# Design review: a nanobody against a DUF5348 protein

The target was a DUF5348 domain-containing protein from Paenibacillaceae, possibly a single domain of it.

Target sequence: MTPEPTKEGMIEGYITLGHEGGGSLRHFVSGEKVHAGSYIEVKFGDGWIKGRYEWSFCQGDPIQIRSGRNESFYINEGSLVRIRN

The site on the target combined strand residues (including S24, L25, R26, G37, E54, Q64 and R66) with loop residues (V34 to A36, W55 to C58, and D61). The binder was a 124-residue nanobody whose starting form could not be placed reliably on the target.

Starting sequence: EVQLVESGGGLVQPGGSLRLSCAASGFTFSSYMMSWVRQAPGKGLEWVAVISRDGGGTDYVDSVKGRFTISRDNAKKSLYLQMNSLRAEDTAVYYCARNKSNFAGYEEEDFDVRGQGTLVTVSS

The predicted pose of the binder on its target:
Amino acid sequence: MTPEPTKEGMIEGYITLGHEGGGSLRHFVSGEKVHAGSYIEVKFGDGWIKGRYEWSFCQGDPIQIRSGRNESFYINEGSLVRIRN
Amino acid sequence: EVQLVESGGGLVQPGGSLRLSCAASGFTFSSYMMSWVRQAPGKGLEWVAVISRDGGGTDYVDSVKGRFTISRDNAKKSLYLQMNSLRAEDTAVYYCARNKSNFAGYEEEDFDVRGQGTLVTVSS
């Protein structure tokens, strides 16, 4: 995994569980929906680990961050992340 | 023995609608996230939509948001894709795909079963 420094144009915040448009469970960062497979960076120490957001869309299932072809780790709601806008 | 069989494709004018169906057999359908993927002529696979095990969560590639709706009926072991406001760029073979793990997944390696596909042609 290769942490990257802060990138301009990113929306930073704590990843939270909410509802999209009156129905489906989704994760959000500062009001923006996090799309399956989308680019995300997760705060780790003094840096950021980049990867793709993956989730099952079922409450209680862990959030997976795919950082490479066969590399992944899990985070919980409340983790500090940033996403592209 | 594990099978996914797509149907409902055809020729349609731009702006038209089609509803694709996928019949599943040989596995516990309700235990898997399911996806629709498509392959335009001469292109690689593109993920289109995904639905959670219970049908309560969905997501879509940006190009089809607001036009396509994925759904499932676990009692009938069936997956559906309602396609509205079709465009020429939607022309492709559409595949029903079972997600390999409990993740949405975008890449061919993220799906372990797919059917033989159903052709959708959008042409005036």

All structures and binding effects described here were computed, and none was measured. Numbering is sequential along each chain, and residues belong to the binder unless marked as the target's. Each variant was built on the template, meaning the best design up to that point.

## 1. T58->Q

Following T58->Q, predicted binding was essentially unaltered, and the template was kept. The edit lengthened a polar side chain in CDR2, but neither design had a dependable pose from which to read contacts.

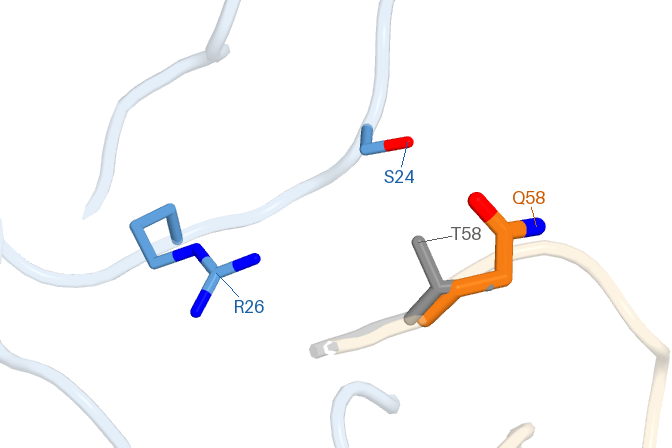
T58->Q near target S24 and R26, with the old side chain gray, the new one orange and target residues blue. Throughout, dashed lines are the polar contacts of just the one model drawn; the text goes by what most predictions agree on, which may be fewer bonds.

## 2. Y106->L

With Y106->L in CDR3, the binder was predicted to outbind the template, and replaced it. A pose could now be assigned, with L106 resting against target A36 and G37. Leucine may fit against these small residues more easily than a rigid aromatic ring.

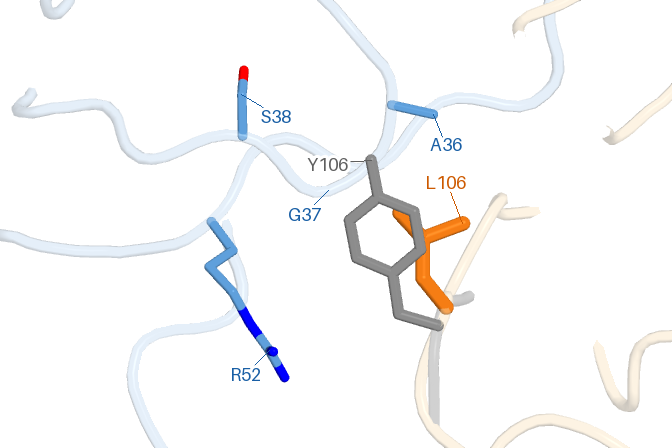
Y106->L beside target A36, G37, S38 and R52.

## 3. E107->W

The CDR3 edit E107->W made little difference to modelled binding and was not retained. It traded a salt bridge with target R52 for packing against target R66. Nearby, the A104 backbone switched its hydrogen bond from target W55 to target E54, and L106 gained target R52 while losing target A36. These exchanges may have cancelled out.

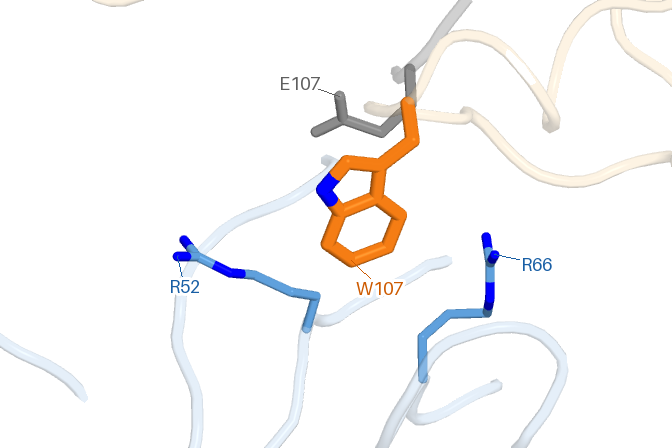
E107->W with target R52 and R66.

## 4. M33->I and T58->Q

Against the template, M33->I and T58->Q were predicted to give a better binder, and both were carried forward. In CDR1, M33 had packed against target S56, whereas I33 only grazed target W55 and S56. Position 58 kept its backbone hydrogen bond to target R26. Elsewhere, V50 gained packing with target F57, and R53 lost its salt bridge to target D61. The contacts did not clearly explain the gain, and neither edit could be credited alone.

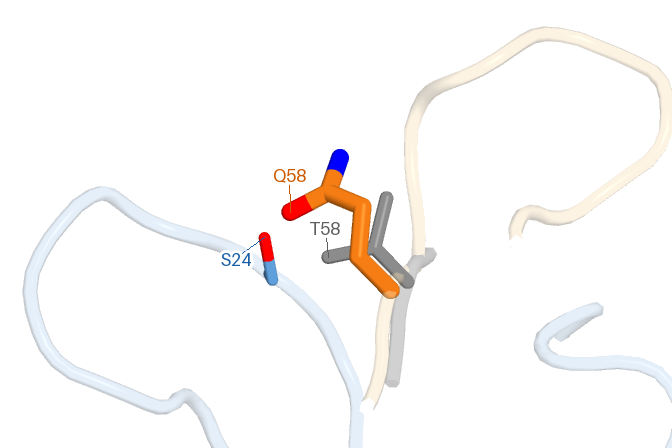
T58->Q beside target S24.

## 5. G105->H

Computed binding after G105->H was far worse than that of the template, which stayed. This CDR3 glycine had lightly brushed target E54, and with histidine no reliable pose remained. The loop probably lacked room for a ring or needed glycine's backbone freedom.

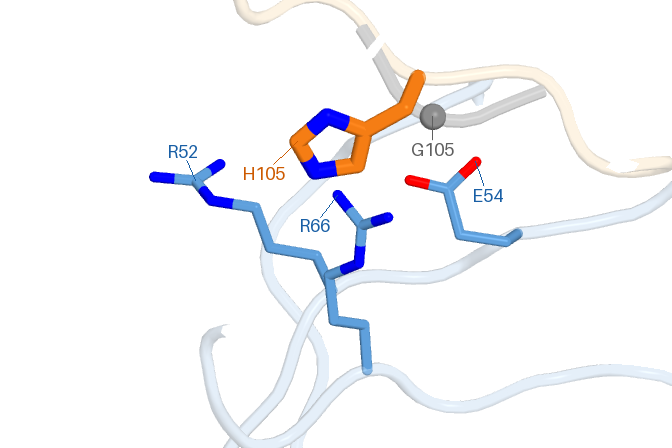
G105->H among target R52, E54 and R66.

## 6. D59->G and F103->Y

Following D59->G and F103->Y, predicted binding was greatly reduced, and both were dropped. In CDR2, D59 had formed a salt bridge with target R26 and hydrogen bonds to target H35 and the target A36 backbone. In CDR3, F103 had lain against target E54, W55, P62, Q64 and Y74. The variant could not be placed with confidence. Removing the aspartate's network was a plausible cause, although the added tyrosine hydroxyl could also have contributed.

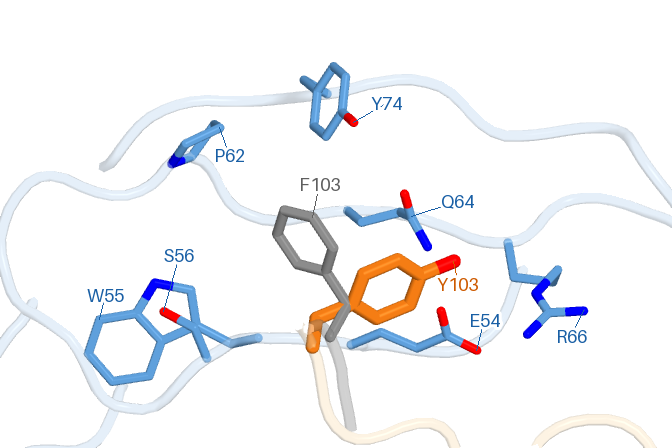
F103->Y, overlaid on the earlier design's pose, near target E54, W55, P62, Q64 and Y74.

## 7. V50->W and D110->E

With V50->W in CDR2 and D110->E in CDR3, the binder fell far below the template in the predictions, and neither edit was kept. W50 still met target F57, but the pose shifted and D59 lost its hydrogen bonds to target H35 and A36. D110 had paired with target R66, whereas E110 found no stable partner. New contacts from R53 and G56 evidently did not compensate. Either tryptophan's bulk or the longer acid could have been responsible.

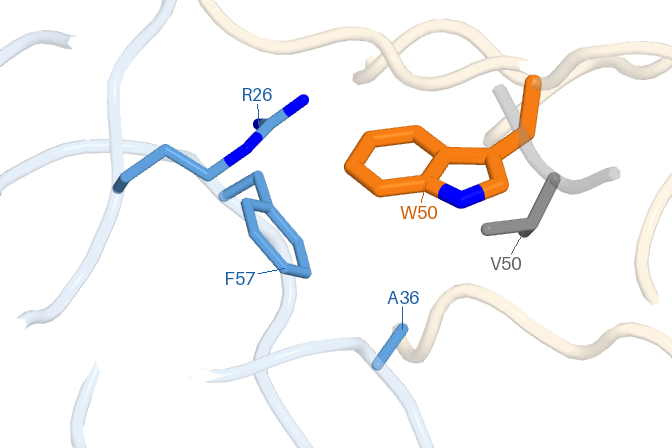
V50->W with target R26, A36 and F57.

## 8. S52->I

S52->I made modelled binding much worse and was discarded. The small CDR2 serine had sat against target F57, and the isoleucine variant had no trustworthy pose. A larger, branched side chain may have crowded that ring, despite being more hydrophobic.

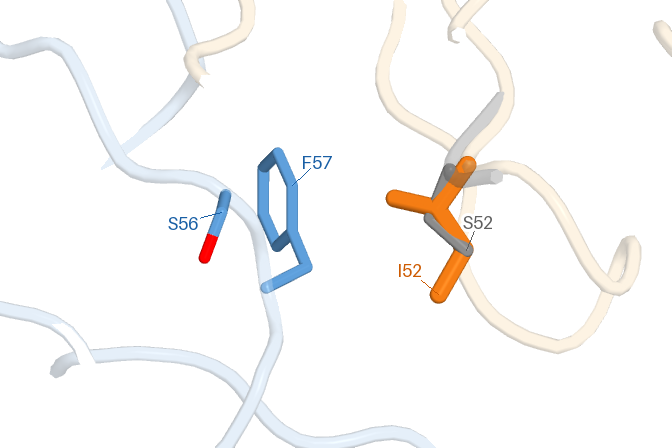
S52->I next to target S56 and F57.

## 9. Q58->I and G105->S

Against the template, Q58->I and G105->S were predicted to give a poorer binder, so neither was adopted. I58 lacked the backbone hydrogen bond to target R26 and only skimmed target S24, while S105 made fuller contact with target E54 than glycine had. D59 lost its packing against target H35 and A36 and its bond to the latter's backbone, and came near the like charge of target E20. A disturbed CDR2 could explain the decline, but the two edits were not separated.

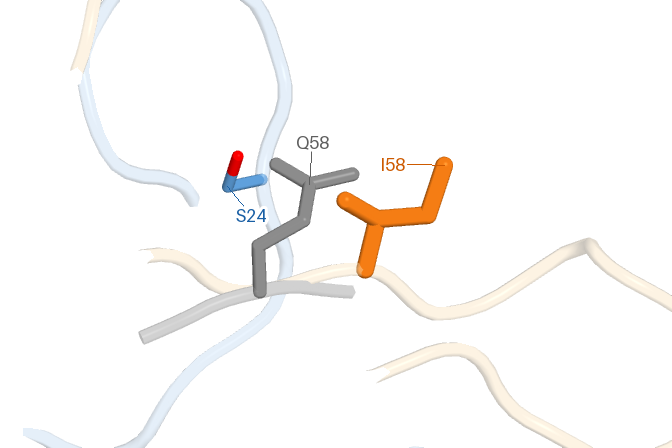
Q58->I beside target S24.

## 10. A104->S

Predicted binding after A104->S was better than that of the template, and this variant took its place. The CDR3 alanine had made a backbone-to-backbone hydrogen bond with target W55. Serine kept it, added side-chain hydrogen bonds to target E54 and the target W55 backbone, and bonded to target R66 through its own backbone. R53 also regained target D61, and G56 paired with the backbone of target L25. The small hydroxyl probably helped by satisfying polar groups that a methyl could not.

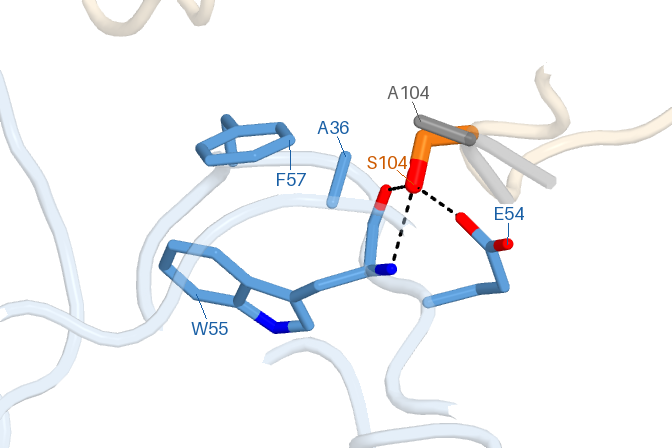
A104->S among target A36, E54, W55 and F57.

## 11. D54->W

Following D54->W in CDR2, computed binding was reduced, and the template stood. Tryptophan packed against target C58, which aspartate had scarcely reached. Although other contacts also formed, three polar links disappeared: R53 to target D61, G56 to target L25, and Q58 to target S24. Those links seemed to be worth more than the gains.

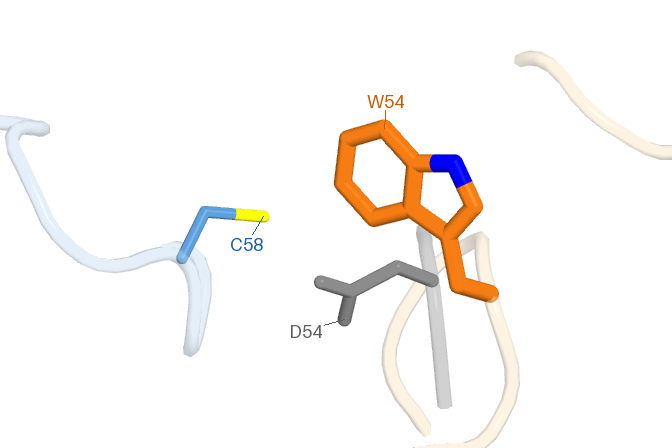
D54->W beside target C58.

## 12. S104->G

With S104->G in place, the binder was expected to underperform the template, so serine stayed. Glycine made only glancing contact with target E54 and W55, and all of serine's hydrogen bonds to the target vanished, including the backbone bond that alanine had also made. This suggested that a side chain here steadied the loop, besides supplying the hydroxyl.

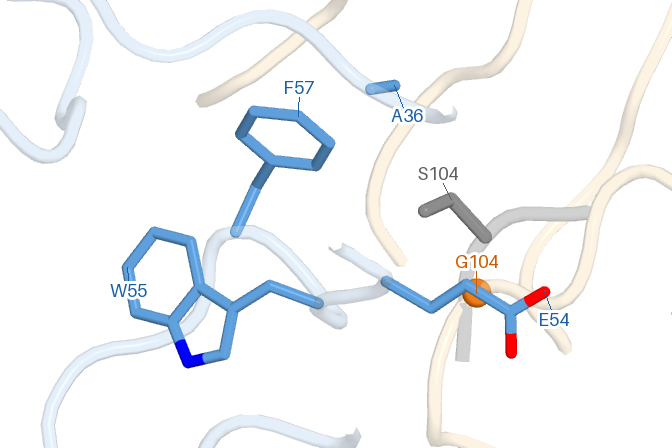
S104->G with target A36, E54, W55 and F57.

## 13. F103->V

F103->V improved modelled binding and entered the template. Valine preserved the packing against target E54, W55 and Q64 while giving up target Y74, and framework W47 gained contact with target A36. The smaller side chain may have let the binder seat more comfortably.

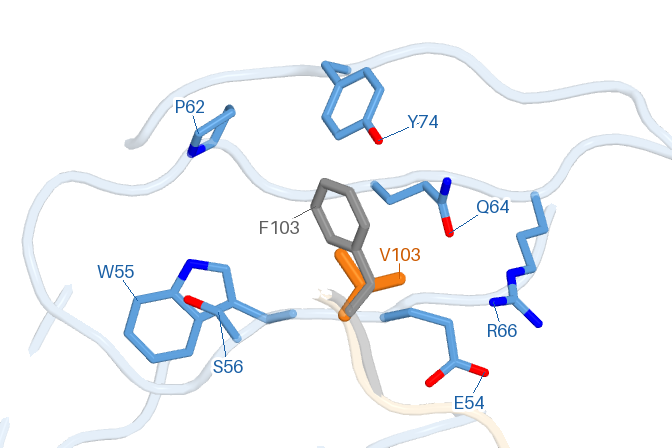
F103->V near target E54, W55, Q64 and Y74.

## 14. N102->P and G105->S

Against the template, N102->P and G105->S were predicted to give a far poorer binder and were set aside. N102 had hydrogen-bonded to target D61, and G105 had just reached target E54 and R66. No credible pose survived the edits. Proline removes the side-chain amide and both edits restrict the CDR3 backbone, so either might have disrupted the loop.

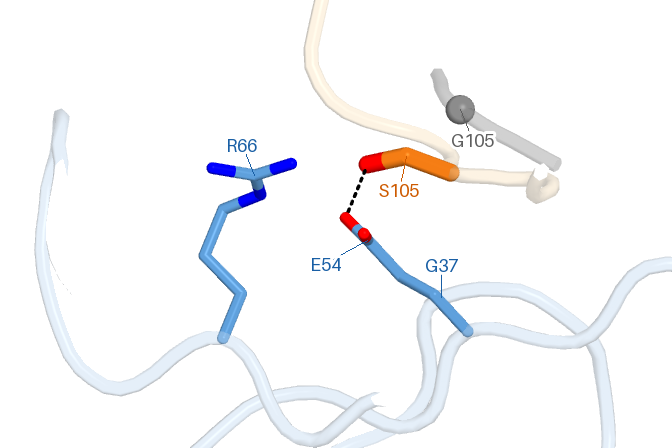
G105->S near target G37, E54 and R66.

## 15. L106->R

Computed binding after L106->R was on par with that of the template, which kept leucine. Arginine retained contact with target G37, lost target A36 and formed a salt bridge with target E54. It also approached the positive charge of target R52, so repulsion and lost packing may have offset the new pairing.

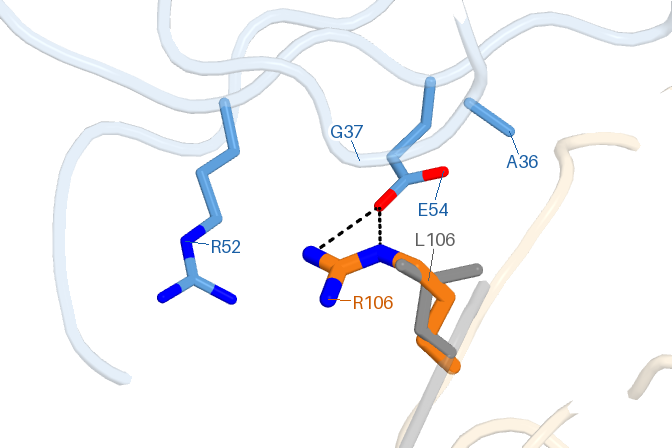
L106->R with target A36, G37, R52 and E54.

## 16. V103->H and D110->Q

Following V103->H and D110->Q, predicted binding fell sharply, and the template was unchanged. H103 packed against target E54 and Q64 but no longer against target W55. Neutral Q110 could not maintain the salt bridge to target R66, and S104 lost its hydrogen bonds to target E54 and R66. Damage to this polar network probably mattered, though each edit's share was unresolved.

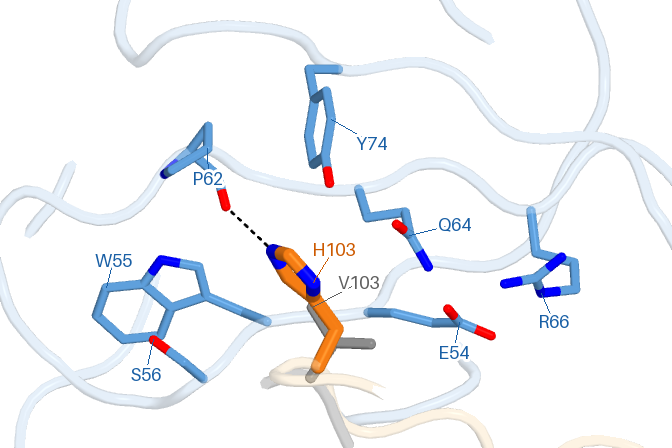
V103->H near target E54, W55, Q64 and R66.

## The final design

The best design was variant 13, carrying M33->I, T58->Q, F103->V, A104->S and Y106->L. It was predicted to bind far better than the start, with moderate confidence in its interface.

Final sequence: EVQLVESGGGLVQPGGSLRLSCAASGFTFSSYIMSWVRQAPGKGLEWVAVISRDGGGQDYVDSVKGRFTISRDNAKKSLYLQMNSLRAEDTAVYYCARNKSNVSGLEEEDFDVRGQGTLVTVSS

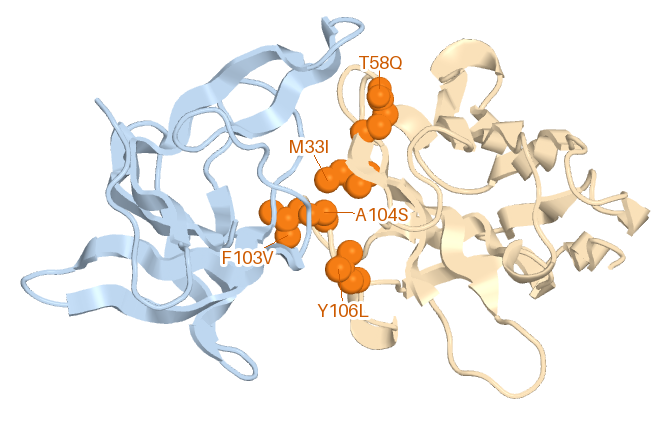
The final complex, with the target pale blue, the binder pale orange and side chains that differ from the start as orange spheres.

## What this target wants from a binder

In CDR3, the predictions favored a compact hydrophobic residue at 103 against target W55 and Q64, serine at 104 bonding to target E54 and W55, and glycine at 105. At 106, beside target G37, leucine was preferred to tyrosine, and arginine did about as well as leucine.

The favored interface also paired charges: D59 with target R26, R53 with target D61, and D110 with target R66. Q58 hydrogen-bonded to target S24 and R26, N102 did so to target D61, and I33 and a small S52 lay against target S56 and F57, respectively. Every variant that replaced D59 or D110 fared far worse, although each carried a second edit.

The predictions argued against bulk at 52, 54 and 105 and against glycine at 104. Evidence against tryptophan at 50 and proline at 102 came only from paired edits. Overall, they favored modest side chains that left the hydrogen bonds and salt bridges intact.